# Fitting a minibinder to a bacterial peptidase C39 domain

The binder in this series covered a patch of helix, strand and loop on a bacterial peptidase C39 domain-containing protein. Leucine, valine and aromatic side chains formed much of that surface, with arginines and aspartates among them.

Target sequence: MLAGVPFHPQEDHQCGPASLATVLNYLGDPVTPEDIAGAIFRPGLRGTVSLDLALYPRGRGFSTRFFRGSPADVAAAVDAGTPLLVMIDYGFSGVHLFHYMVVTGYDGEGVRVNSGRQREQRISWARFLSDWSGADNWALLVERKPGRTPSQEKGQTPGQKQDQGSR

The 74-residue starting minibinder: MREEIKEKVRELIEEYRPEILKAISNGIDVPVIDQILFYIYLEVAKEIGEEEYDDLYEFVIEEMLKFVAENANQ

Modelled complex:
């Protein structure tokens, strides 16, 4: 269970920027959902794509890993002190309704997530995994870039996030 | 990024040509484009090390933008 994860309540359930802001704020970057949403809009697509959630932190001193996750990946992220950004599908009958949430904790019964207007909502593993599979277990891990510190010998620096603006 | 990886991205976009063309035929169906980008990323990521993932994100998006721009003039 991660402590001190910020909460960005959302008026709609598709707010990737709010979920990413939650993760970045936890890692020491005070960006707002509005800053992210404005930065990742792609005029050429007349919209935004989820890969931009992986790309945006790269310009701010973070590395990102985009992957199909598993319960073990949830545990590894939380145990390492990092909330995990996931996308789930609330859709039915062949209609997708994708939604982002931030996993902040887990136990033997399920996960705890920030999702929309729900803070630290508990969802059973069975329900979470079913909804997650509808989005192909979409997961984004964001980490501070250890190679962007003055020494590449340093591994992860817990609690310290270096911004990219000084490099 | 190695040229063979870049060419694989382009080949995968071409494999999705019918789906992409359908997704842009009447405005841009961004959720569909987004899912295709995710699938292309995952397929290519199997063939590279983690140190190249950051460059891959940008390249996949830019190649899709180029493809859409070349084909989405209505």
């Amino acid at each position: 269970m991660l402590a001190g994860v910020p909460f960005h309540p959302q008026e709609d359930h598709q707010c990737g920027p709010a979920s990413l802001a939650t993760v970045l704020n936890y890692l020491g970057d005070p960006v707002t959902p509005e800053d992210i949403a404005g930065a990742i809009f792609r005029p050429g697509l007349r919209g935004t794509v989820s890969l931009d959630l992986a790309l945006y932190p790269r310009g701010r001193g973070f590395s990102t890993r985009f992957f199909r996750g598993s319960p073990a990946d949830v545990a590894a992220a939380v145990d390492a002190g990092t909330p995990l950004l996931v996308m789930i599908d609330y859709g039915f009958s062949g209609v997708h309704l994708f939604h982002y949430m931030v996993v902040t904790g887990y136990d033997g019964e399920g996960v705890r997530v920030n999702s929309g207007r729900q803070r630290e909502q508990r969802i059973s593993w069975a329900r979470f995994l079913s909804d997650w599979s509808g989005a192909d277990n979409w997961a984004l891990l964001v980490e501070r870039k250890p190679g962007r510190t003055p020494s590449q010998e340093k591994g992860q620096t817990p609690g310290q996030k270096q911004d990219q603006g000084s490099r | 990024m190695r040229e063979e990886i870049k060419e694989k991205v382009r080949e995968l976009i071409e494999e999705y040509r019918p789906e992409i063309l359908k997704a842009i035929s009447n405005g841009i169906d961004v959720p569909v484009i987004d899912q295709i980008l995710f699938y292309i990323y995952l397929e290519v990521a199997k063939e590279i090390g983690e140190e190249e993932y950051d460059d891959l994100y940008e390249f996949v998006i830019e190649e899709m933008l180029k493809f859409v721009a070349e084909n989405a003039n209505q």

The binder met this surface mainly through its second and third helices. Each design was made from the best one so far, called the parent, and compared with it. All structures and interface rankings were computed, and none was confirmed by experiment.

## 1. L37I

The L37I design scored below the parent. Leu37, in the binder's second helix, had rested against target Val49 and Leu51, and with isoleucine the binder could not be placed reliably. The two residues are the same size, but isoleucine branches closer to the backbone, so shape may have mattered here.

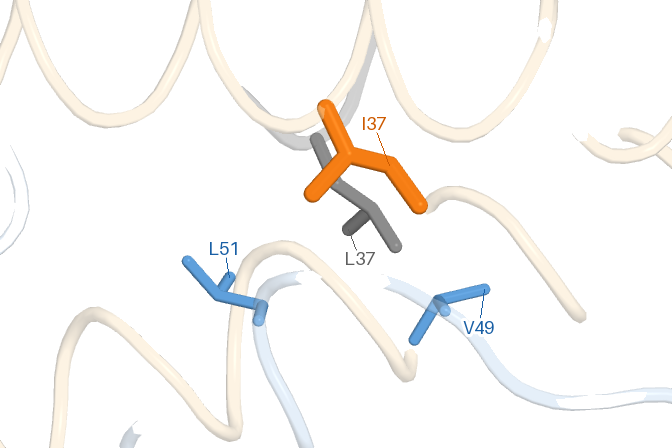
L37I beside target Val49 and Leu51, with the old side chain in gray, the new one in orange and target residues in blue. These views use one predicted model apiece and draw its polar contacts as dashes; the discussion ignores those that don't recur across predictions.

## 2. I61W

I61W was predicted to weaken binding sharply. Ile61 had reached from the third helix to target Leu51 and Asp52, whereas the mutant had no dependable binding position. Tryptophan's double ring was probably too bulky for the space.

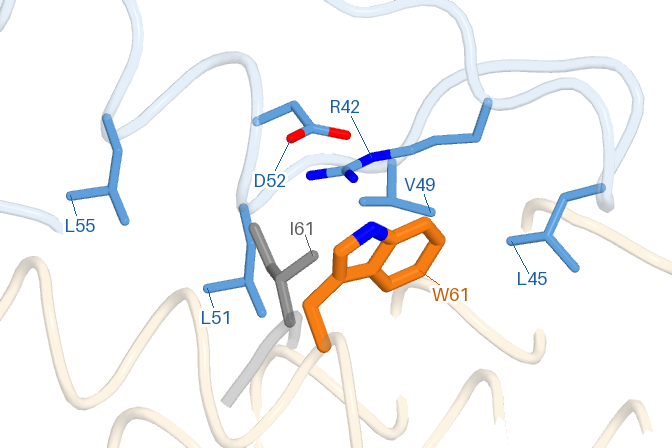
I61W among target Arg42, Leu45, Val49, Leu51, Asp52 and Leu55.

## 3. D34W

With D34W, the design fell below the parent. Asp34, in the second helix, had sat against target Val49 and Ser50, hydrogen bonding to both the backbone and side chain of the serine. Tryptophan cannot accept those bonds as a carboxylate does, which may explain why the mutant's placement was uncertain.

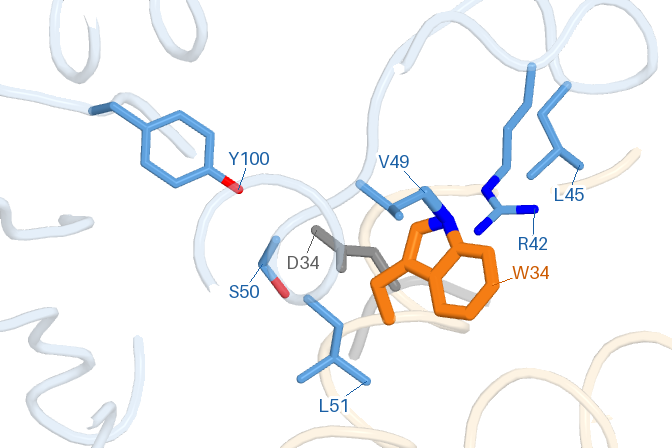
D34W with nearby target residues, including Val49, Ser50 and Tyr100.

## 4. E50D, I61Y and L65K

Together, E50D, I61Y and L65K scored below the parent. Along the third helix, Glu50 had only grazed target Arg65, Ile61 had met target Leu51 and Asp52, and Leu65 had lain against target Arg42 and Leu45. No trustworthy arrangement emerged for the mutant. Replacing two aliphatic residues with a ring and a charge plausibly disturbed packing, but the effects could not be separated.

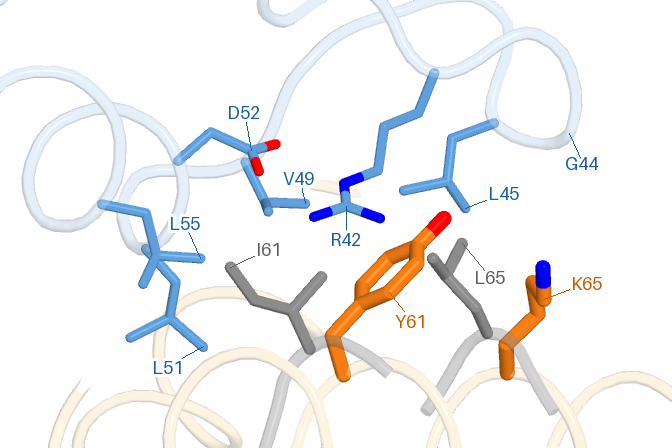
I61Y and L65K near target Arg42, Leu45, Leu51 and Asp52.

## 5. F38V, D54H and I61F

The combination of F38V, D54H and I61F scored far below the parent. Binder Phe38 had nestled against target Phe66, Arg68 and Trp138, while binder Asp54 had formed salt bridges with target Arg58 and Lys145. The mutations removed that aromatic ring and negative charge and added bulk at position 61. Any of them might have contributed to the lack of a convincing complex.

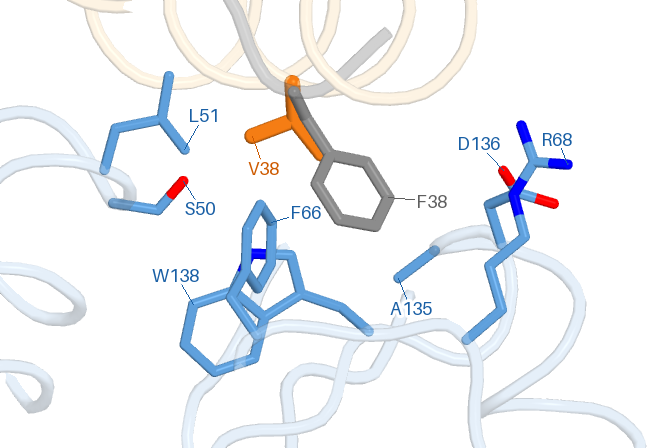
F38V with target residues including Phe66, Arg68 and Trp138.

## 6. V30M

V30M left predicted binding about the same. Val30, in the second helix, had brushed the target loop around Leu45, and methionine made fuller contact with that leucine. Elsewhere, binder Glu58 gained a salt bridge to target Arg42 but approached the like-charged Asp52, and binder Ile61 and Leu65 lost some packing. These shifts may have cancelled out, and the starting design remained the parent.

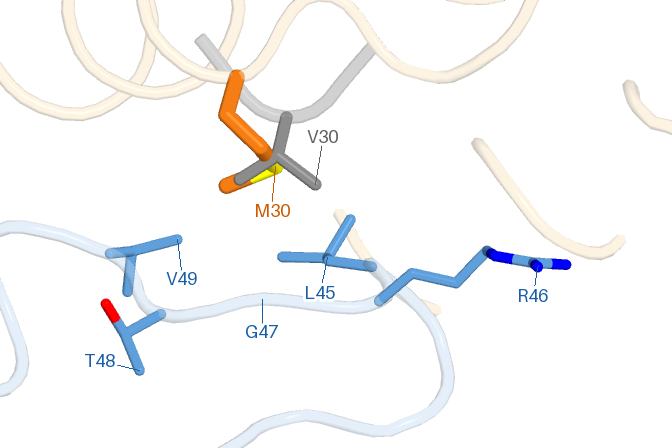
V30M alongside the target loop from Leu45 to Val49.

## 7. Y39R

Y39R was predicted to strengthen binding and was carried forward. Tyr39, in the second helix, had touched and hydrogen bonded to target Asp136. Arginine formed a salt bridge with it instead, and a full positive charge likely suited that carboxylate better than a neutral hydroxyl. Binder Phe38 also gained contact with Asp136, while binder Ile61 lost contact with target Asp52.

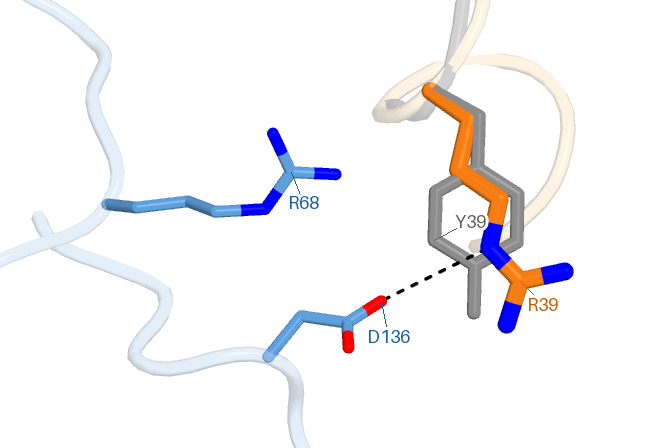
Y39R with target Arg68 and Asp136.

## 8. L65P

L65P scored below the new parent. Binder Leu65 had covered target Gly44 and Leu45, but proline reached only Leu45, and binder Val60 came away from target Leu51. Proline lacks the backbone hydrogen that a helix uses for bonding, so it may have distorted the third helix.

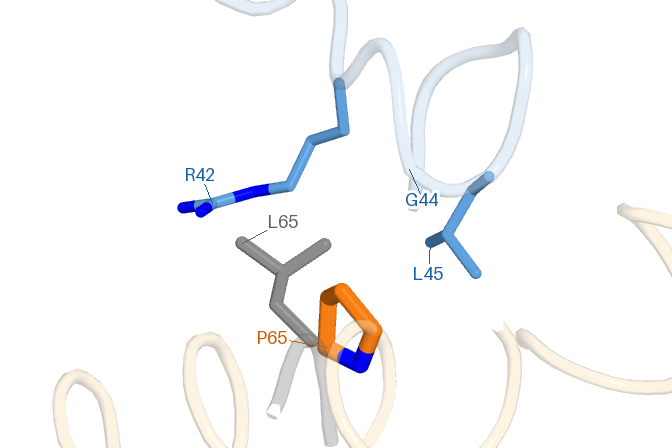
L65P near target Arg42, Gly44 and Leu45.

## 9. L42K

The prediction for L42K was weaker binding. Leu42, in the second helix, had lain across Phe67 and Arg68 on a target strand. Lysine gave up that packing for a salt bridge with target Asp136. Because the parent's Arg39 already paired with this aspartate, another positive charge probably added too little to repay the loss.

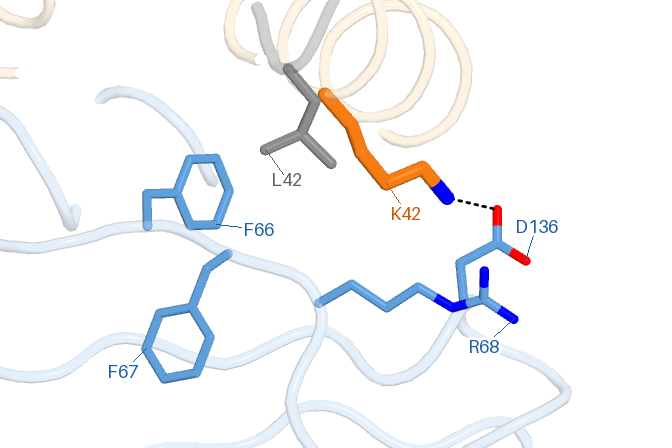
L42K with target Phe66, Phe67, Arg68 and Asp136.

## 10. D34P, L37Y and F38V

A design carrying D34P, L37Y and F38V scored below the parent. With these second-helix mutations, the binder settled in a different orientation. Pro34 lay against target Phe66 and Trp138, without the aspartate's hydrogen bonds to Ser50. Tyr37 met target Leu51 and Phe66 rather than Val49 and Leu51, and Val38 kept only target Phe66 from the phenylalanine's broad footprint. The lost bonds and packing were both plausible causes.

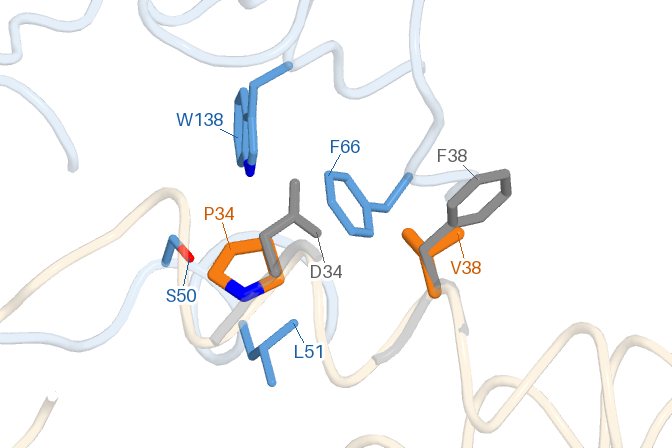
D34P and F38V with target Ser50, Leu51, Phe66 and Trp138, the old binder overlaid on the new orientation.

## 11. D34H, Y57L and L65M

Combining D34H, Y57L and L65M was predicted to weaken binding. His34 kept a hydrogen bond to the side chain of target Ser50 but switched its backbone partner to Thr48. Leu57 retained the tyrosine's contacts with target Leu51, Leu55 and Phe66, losing Ala54 and Arg58. Met65 stayed on target Leu45 and traded Gly44 for Arg42. Binder Gln35 gained hydrogen bonds, while binder Tyr41 left target Leu51. These mixed changes pointed to no single cause.

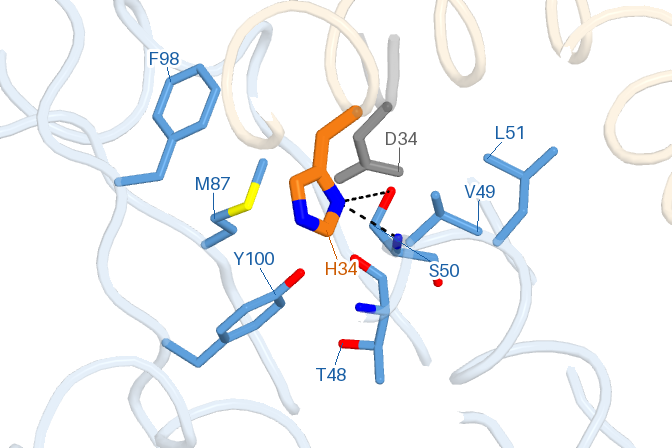
D34H with target residues including Thr48, Val49 and Ser50.

## 12. Y57K

Y57K scored far above the parent and joined Y39R in the designs that followed. Tyr57, in the third helix, had pressed against target Leu51, Ala54, Leu55, Arg58 and Phe66. Lysine kept contact with both leucines and formed a salt bridge with target Asp52, although it also neared the positive Arg42. Its hydrocarbon stem and charged tip seemed to suit a greasy patch bordered by an acid. Binder Gln35 also gained hydrogen bonds to target Gly134 and Asp136, while binder Ile28, Leu42 and Asp54 lost some packing.

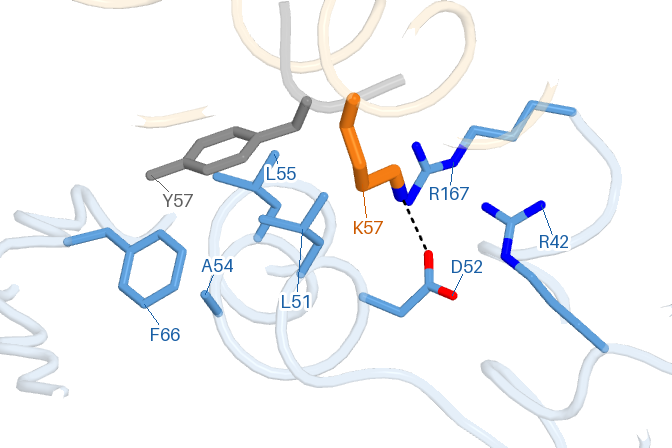
Y57K with target residues including Arg42, Leu51, Asp52 and Leu55.

## 13. P31Q

P31Q dropped the design below its parent. At this second-helix position, both proline and glutamine leaned on target Phe98. Binder Gln35 lost its packing against target Asp136, but the contacts otherwise offered little explanation.

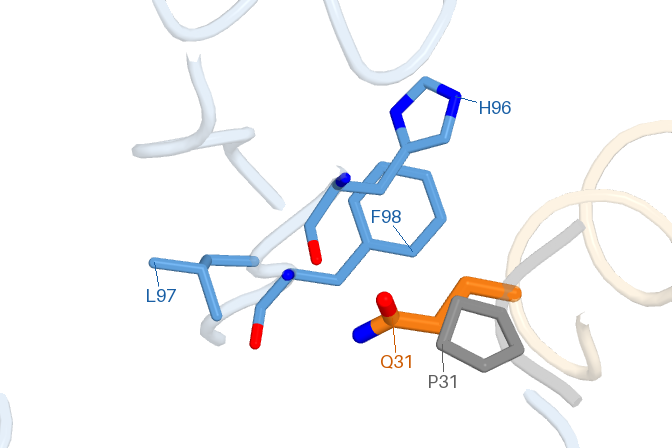
P31Q beside target His96, Leu97 and Phe98.

## 14. P31Q, L37M and V60I

Weaker binding was predicted for P31Q, L37M and V60I together. Gln31 stayed on target Phe98, and Ile60, like the valine before it, scarcely reached target Leu51. Met37 kept the leucine's contact with target Val49 but lost Leu51. Binder Gln35 and Phe38 also shed contacts, suggesting a looser fit that could not be pinned on one mutation.

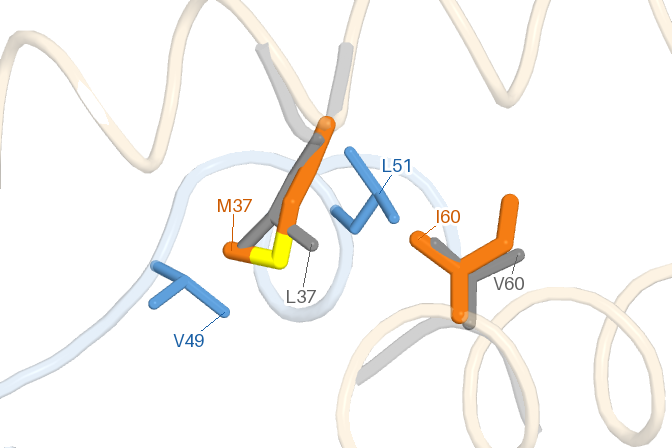
L37M and V60I with target Val49 and Leu51.

## 15. E58R

E58R scored far below the parent. Glu58, in the third helix, had formed a salt bridge with target Arg42, despite lying near target Asp52. Arginine found no consistent partner. Reversing the charge removed the bridge and may have introduced repulsion from Arg42.

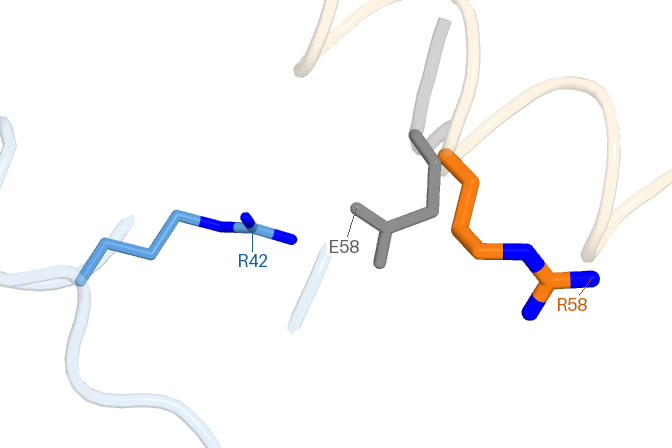
E58R and target Arg42.

## 16. P31Q, L37M and E58R

Together, P31Q, L37M and E58R were predicted to strengthen binding, and all three were kept. Gln31 still touched target Phe98 and now hydrogen bonded to its backbone. Met37 covered both target Val49 and Leu51, as leucine had. Binder Arg58 gave up the glutamate's salt bridge but settled against target Leu55. Binder Ile28 and Val30 gained contacts along the target loop from Leu45 to Gly47, while binder Gln35 and Phe38 lost some elsewhere.

P31Q and E58R had each scored below this same parent alone, and L37M was never tried alone. The gain therefore belonged to the combination, perhaps through a small shift in how the helices sat.

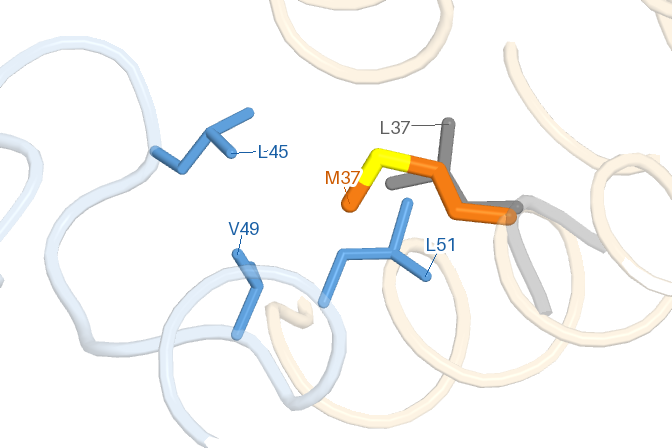
L37M with target Leu45, Val49 and Leu51.

## The resulting binder

Design 16 was the best overall and scored far above the start, with a confidently predicted interface. It carried P31Q, L37M, Y39R, Y57K and E58R.

Final sequence: MREEIKEKVRELIEEYRPEILKAISNGIDVQVIDQIMFRIYLEVAKEIGEEEYDDLKRFVIEEMLKFVAENANQ

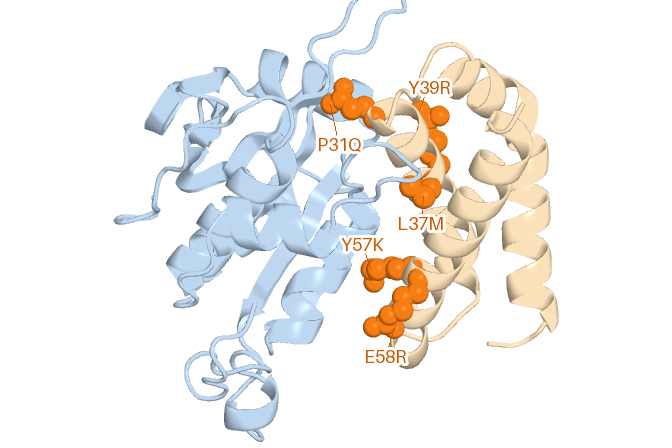
The whole final complex, with the target in pale blue, the binder in pale orange and side chains that differ from the start as orange spheres.

## What this target wants from a binder

The predictions favored aliphatic side chains over target Val49 and Leu51: leucine at binder position 37, or methionine in the final combination, and isoleucine at 61. Binder Phe38, Tyr41 and Leu42 supplied aromatic and hydrophobic cover for the target strand around Phe66, while binder Ile28, Val30, Leu65 and Val68 gathered around target Leu45.

Among polar residues, they favored aspartate at 34 to hydrogen bond with target Ser50, and arginine at 39 to pair with target Asp136. Lysine at 57 gave the largest predicted gain, although in the final complex it packed against target Leu51, Ala54, Leu55 and Phe66 without its salt bridge to Asp52.

The predictions disfavored tryptophan at 34, isoleucine at 37, lysine at 42 and proline at 65. Every design with an aromatic residue at 61 or valine at 38 also scored lower, though only I61W was tested alone. Glutamine at 31 and arginine at 58 were favored only together with each other and Met37, so those three are best treated as a set.